Side-chain replacements in a minibinder against a Lactobacillus SIS domain-containing protein

The target was an SIS domain-containing protein from Lactobacillus: LRNHSSLHKLFYSLVIVISNSGETKRLAKLCIQAKKNNGDILSFVGNSNSTIAKNSSLAISSDTFNPSSFDSHYPQLFFGLTLIDFELLMSYFLSK

The starting binder was: SNLEYVIFFSRPGKKGEEGAEEMEEEYYELAEDLREEAEEVIIFRFEDKNGNVYFILALRFEDD

This is the structural model for those sequences.
Amino acid sequence: LRNHSSLHKLFYSLVIVISNSGETKRLAKLCIQAKKNNGDILSFVGNSNSTIAKNSSLAISSDTFNPSSFDSHYPQLFFGLTLIDFELLMSYFLSK
Amino acid sequence: SNLEYVIFFSRPGKKGEEGAEEMEEEYYELAEDLREEAEEVIIFRFEDKNGNVYFILALRFEDD
């Protein structure tokens, strides 16, 4: 049983979502819920056309996941690129 | 093996103020509720040098 009022208050936070496919069902559901509650969603995805990306305020795509190709799913590259992006964002914020 | 996360970054709260204490209680309560939903739930509390308090709630999910 989920406490809707507690969850609602979390969606006033910055929400960061990380998913190579961008289609992980529970993460996509959270993005849709957060969007309904005017949450600010930043996502790191491997597919800019994914459900998670489309429901994000800003989506950063590493282009590491191609749903039309069986072997174009680069989870290790996705991890590396996402880590670099996160480091650059933190460096920018900390320099302020 | 897959990186499947949602991370909630709180707004800053001023240490010792009622809003920051209320936010802390809400984050811990939600973390306990979400342990049944996520594969891993981690909560972090940070203070900066200006007395601002932040909470980060990180949830890991299995890829489906």

All structures and binding outcomes here were computed, and none was checked by experiment.

1. Predicted affinity after the binder replacements E4→D and F9→L stood about level with that of the starting design, which remained the incumbent. The shorter acid at loop position 4 kept the hydrogen bonds to target S19 and T24. On the binder's first strand, L9 kept the backbone pairing with target L14, while its side chain moved from target I16 to L14.

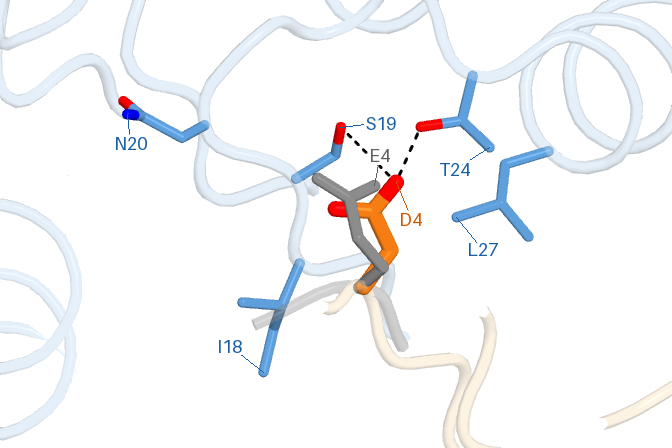
E4→D beside target I18, S19, N20, T24 and L27, with the old side chain gray, the new one orange and target residues blue. Each close-up shows one of several predicted models, with close polar atoms joined by dashes; the text follows the consensus of the predictions, so the two can differ.

2. The model suggested that Y5→W with E37→Q left affinity about where it was, so neither was kept. Strand residue 5 still paired with and lay against target I18. Helix residue 37 bonded to target R26 through its own backbone, which may explain why its charge was dispensable here.

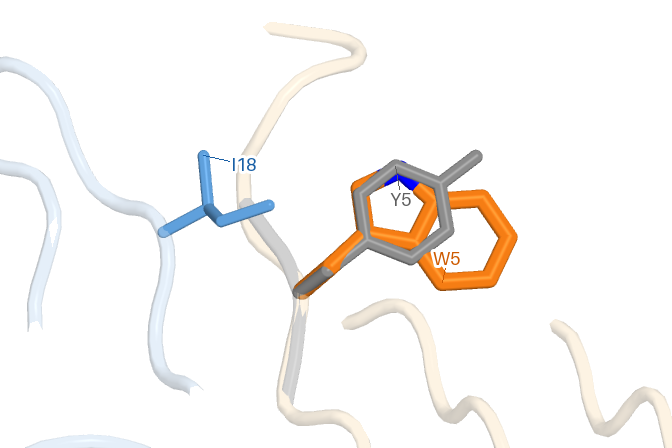
Y5→W beside target I18.

3. With F9→I and Y27→F in place, the mutant was predicted to outperform the incumbent and succeeded it. Isoleucine, whose branched shape suits strands, touched both target L14 and I16. Helix residue 27 lost its hydroxyl bond to target S13 and its packing against target L10, while binder E37 traded its backbone bond to target R26 for a salt bridge. Better strand packing may have helped, but neither replacement was tested alone.

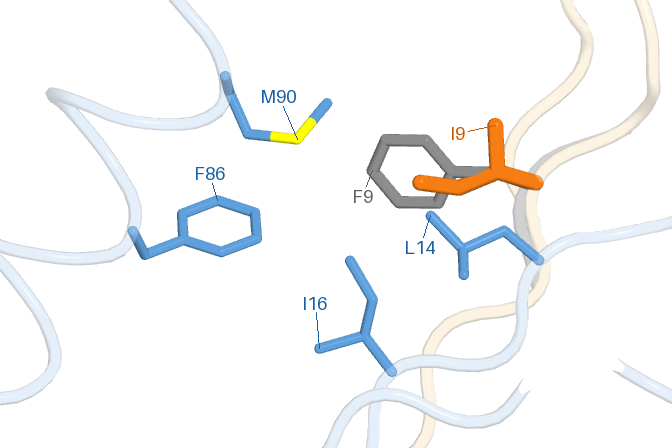
F9→I with target L14, I16, F86 and M90.

4. Computed affinity after D63→R and D64→V fell below the incumbent's, and both were dropped. In the binder's tail, D63 had hydrogen-bonded to target T24, and D64 had rested against target T24 and K25, bonding to the latter's backbone. Neither new residue held a lasting contact. Acids probably suit the positive patch around target K25 and R26.

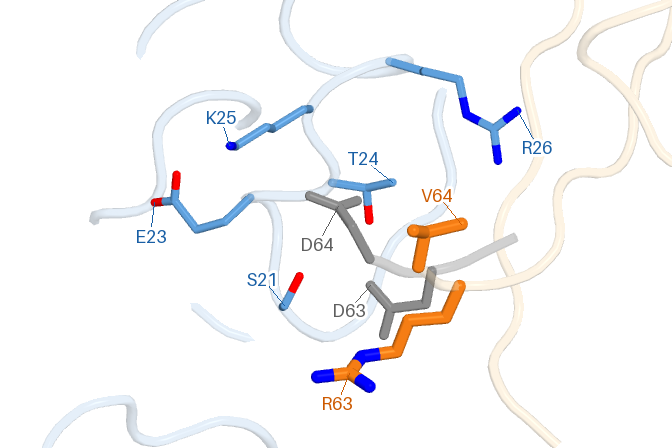
D63→R and D64→V near target S21, E23, T24, K25 and R26.

5. Modeling suggested that E4→W with E29→L left affinity far lower, so the incumbent stayed. Binder E4 had bonded to target S19 and T24, and helix residue E29 had formed a salt bridge with target K9. The mutant could not be placed reliably, so a bulky ring crowding a polar site is only a possible explanation.

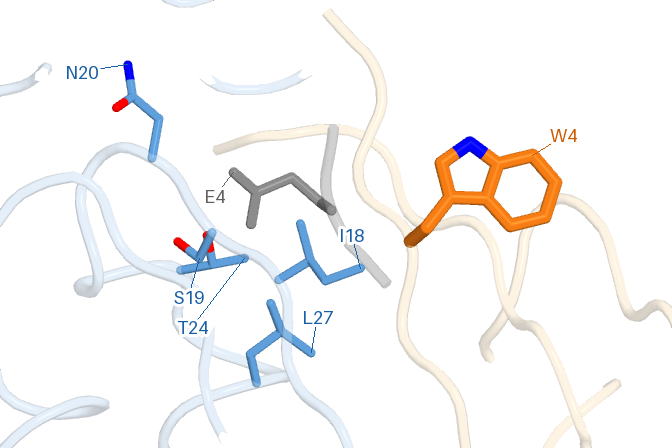
E4→W with target I18, S19, N20, T24 and L27.

6. Carrying I7→L and E29→Q, the binder roughly matched the incumbent in the predictions and was set aside. Strand residue 7 kept its backbone bond to target I16 but lost touch with target F86. Binder Q29 gave up the salt bridge to target K9, suggesting that this pair was not essential.

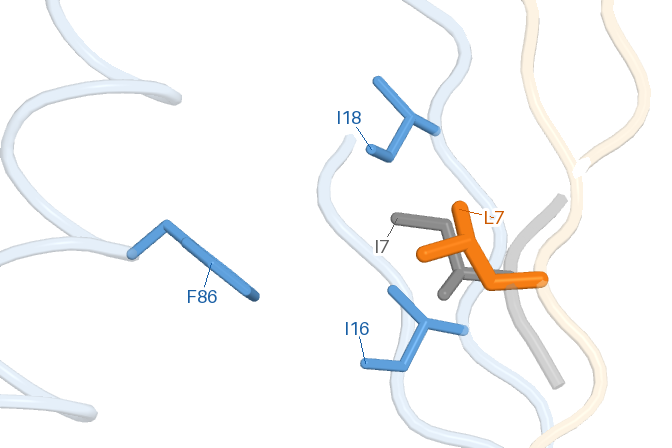
I7→L near target I16, I18 and F86.

7. Predicted affinity after Y5→T and E26→D rose above the incumbent's, and both were carried forward. Threonine, a good strand former, preserved the backbone bond and packing with target I18. On the helix, D26 still touched target F11 and added packing and a salt bridge with target K9. Either replacement could have supplied the gain.

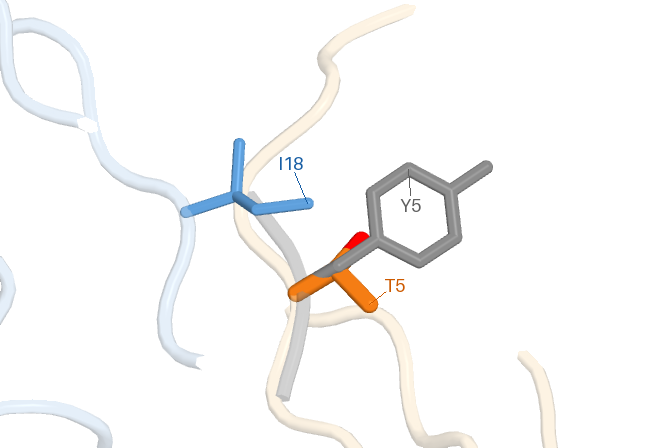
Y5→T beside target I18.

8. The model put affinity far lower after R11→E and F27→L, and the pair was rejected. In the incumbent, loop residue R11 had bonded to the target backbone at L10 and F11, and both replaced residues had leaned on target F11 and Y12. No trustworthy complex emerged, but reversing a charge and removing a ring plausibly disrupted this shared patch.

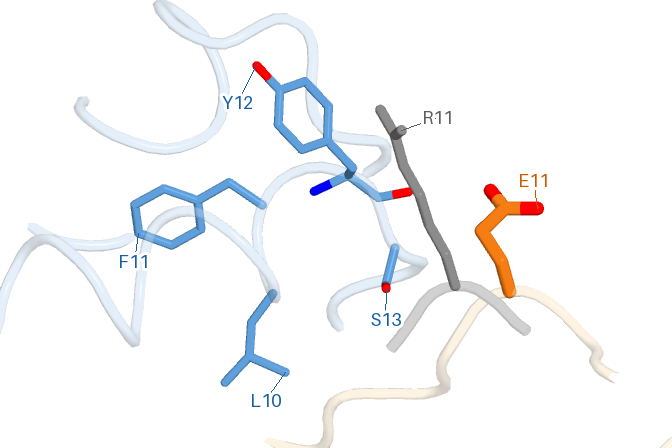
R11→E with target L10, F11, Y12 and S13.

9. With T5→Y and F27→Y, the binder was predicted to underperform the incumbent and was discarded. Residue 5 kept its contacts with target I18, whereas binder Y27 left target F11 and Y12 for L10 and a hydrogen bond to S13. The binder shifted, and its E37 exchanged the salt bridge with target R26 for a backbone bond. Regaining hydrogen bonds evidently did not guarantee a better design.

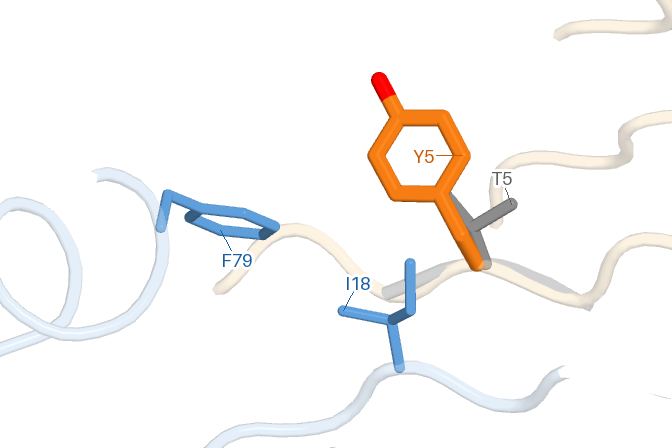
T5→Y near target I18 and F79.

10. Expected affinity after V6→I and E37→A stood about level with that of the incumbent, which was retained. Strand residue 6 extended its packing from target L27 to V15, V17 and L30 as well, while binder A37 lost the salt bridge to target R26. The effects may have canceled, or both may have been small.

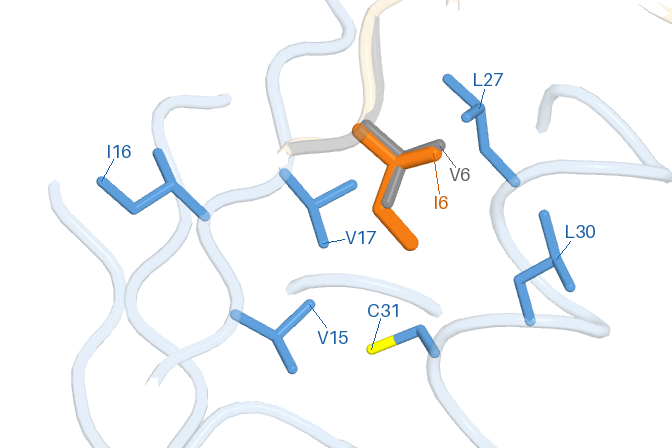
V6→I among target V15, I16, V17, L27, L30 and C31.

11. The calculations suggested that I7→V with L30→K left affinity far lower, and neither was adopted. Binder I7 had lain against target I16, and helix residue L30 against target S6, L7 and F11. Putting lysine's charge into that largely nonpolar patch was a likely problem, though no dependable structure was available to confirm it.

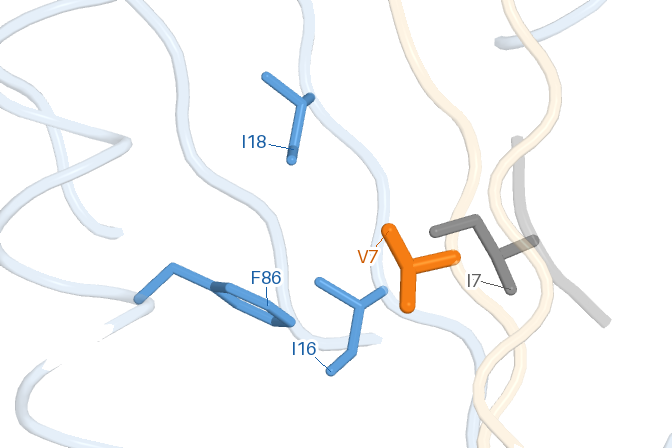
I7→V near target I16, I18 and F86.

12. With S10→M and E37→K, the mutant fell far behind the incumbent in the predictions and was dropped. Binder loop residue S10 had bonded through its backbone to target S13, and binder E37 had paired with target R26. The new binding geometry was uncertain. Since glutamine and alanine had been tolerated at 37, repulsion between lysine and arginine, or methionine's bulk, seemed likelier causes than the lost salt bridge.

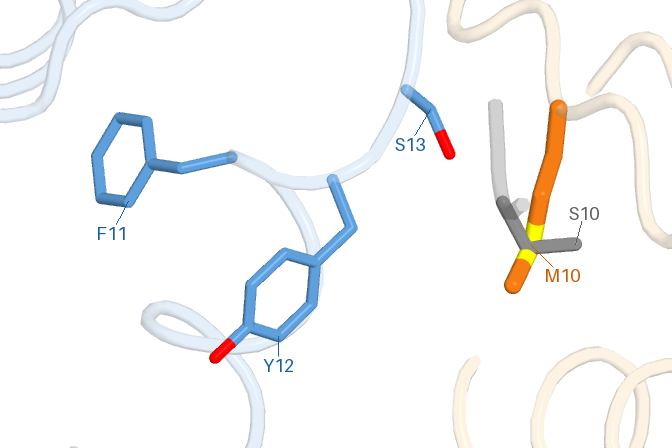
S10→M beside target F11, Y12 and S13.

13. Modeled affinity after E29→V and D64→L stood below the incumbent's, so both were discarded. Binder V29 lost the salt bridge to target K9, and binder L64 lost the bond to the target K25 backbone, only grazing T24 and R26. Neighboring binder D63 also let go of target T24. Given the earlier tolerance of E29→Q, the tail was the more likely culprit.

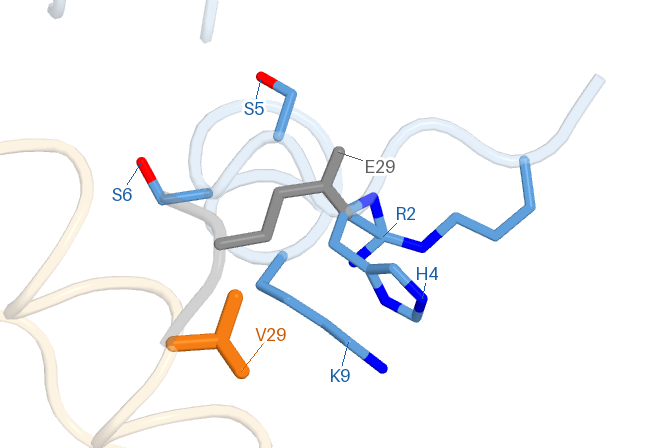
E29→V near target R2, H4, S5, S6 and K9.

14. The model indicated that E4→K with I7→L left affinity far lower, and the incumbent held. Binder E4 had hydrogen-bonded to target S19, T24 and the N20 backbone, while binder I7 had paired with target I16. The mutant had no credible placement. Because I7→L had been tolerated before, suspicion fell on lysine, whose charged side chain cannot accept hydrogen bonds.

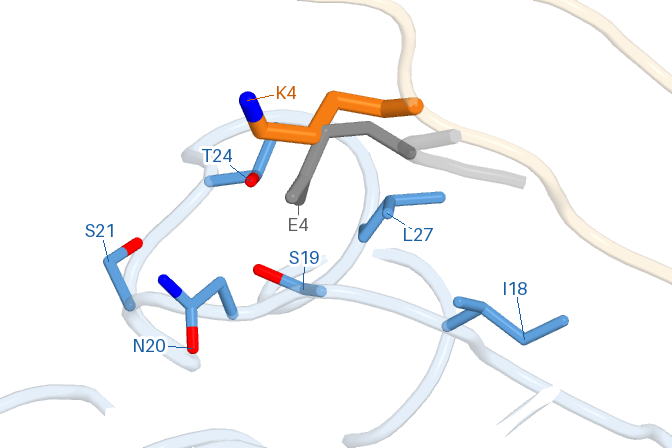
E4→K with target I18, S19, N20, S21, T24 and L27.

15. With E4→N and L30→V in place, the binder was predicted to outperform the incumbent and took over. Binder N4 bonded to and rested on target T24, giving up S19 and N20. Binder V30 kept target S6 and L7 and exchanged F11 for L10. Elsewhere, binder R11 and M23 gained contacts with target Y12, while binder D26 lost its salt bridge. The smaller valine may have let the helix settle better, but these mixed changes did not clearly explain the gain.

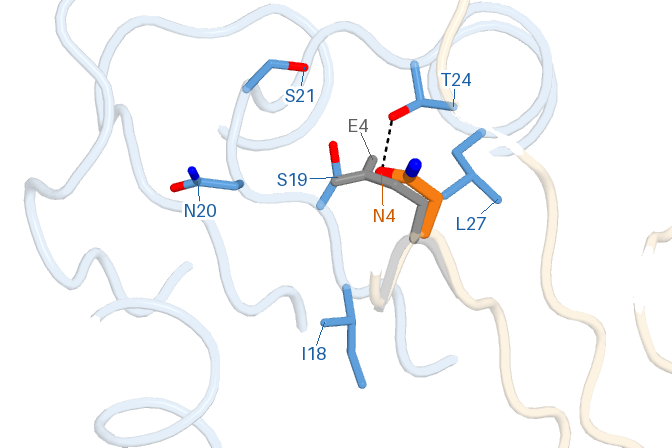
E4→N with target I18, S19, N20, S21, T24 and L27.

16. Computed affinity after I9→A and F61→R lay far below that of the incumbent, which stayed. Binder I9 had covered target L14, and loop residue F61 had sat against target R26 and L27. The complex was too uncertain to interpret, but both replacements removed hydrophobic surface, and arginine may also have repelled target R26.

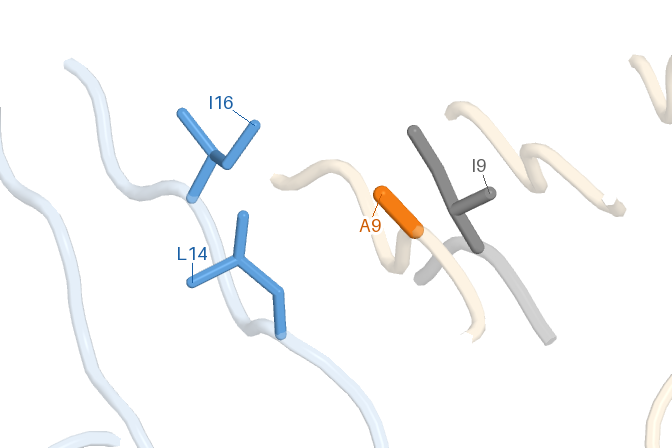
I9→A beside target L14 and I16.

17. The model suggested that I9→W with S10→T left affinity lower, and neither was kept. Binder W9 preserved the backbone pairing with target L14, but its ring lay against target M90 instead. Residue 10 made only glancing contact before and after, and binder R11 lost its bond to the target Y12 backbone. Tryptophan was perhaps too large for isoleucine's niche.

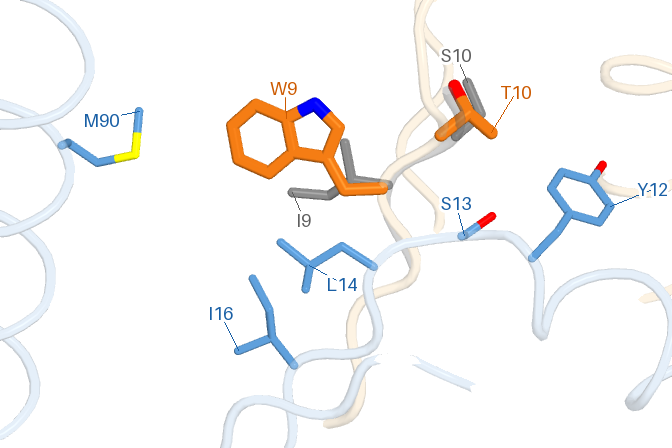
I9→W and S10→T near target Y12, S13, L14, I16 and M90.

The best design overall was mutant 15, which carried E4→N, Y5→T, F9→I, E26→D, Y27→F and L30→V and was predicted to be far better than the start: SNLNTVIFISRPGKKGEEGAEEMEEDFYEVAEDLREEAEEVIIFRFEDKNGNVYFILALRFEDD

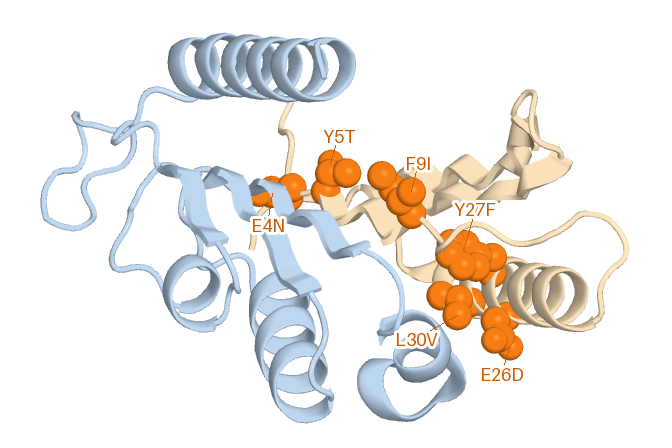
The final complex, with the target pale blue, the binder pale orange and side chains that differ from the start shown as orange spheres.

The predictions favored a binder whose strand positions 5, 7 and 9 paired backbone to backbone with target I18, I16 and L14. The best design used the branched residues threonine, isoleucine and isoleucine there. Hydrophobic side chains flanked this pairing: binder L3 against target I18, F78 and F79, binder V6 and F61 against target L27, and binder F8 against target L7, L10, F11 and V15.

On the binder's helix, the favored combination put nonpolar F27 and V30 against target L10, with acids at 26, 29 and 37 near target K9 and R26, although the salt bridges seemed individually expendable. In the binder's loops, the models preferred a hydrogen-bond acceptor such as asparagine at 4, arginine at 11 and an acidic tail near target T24 and K25.

Designs were predicted to suffer with tryptophan or lysine at binder position 4, alanine or tryptophan at 9, an acid at 11, a positive charge at 30, 37, 61 or 63, or a hydrophobic residue at 64. Because every mutant carried two replacements, each of these single-position preferences remains an inference.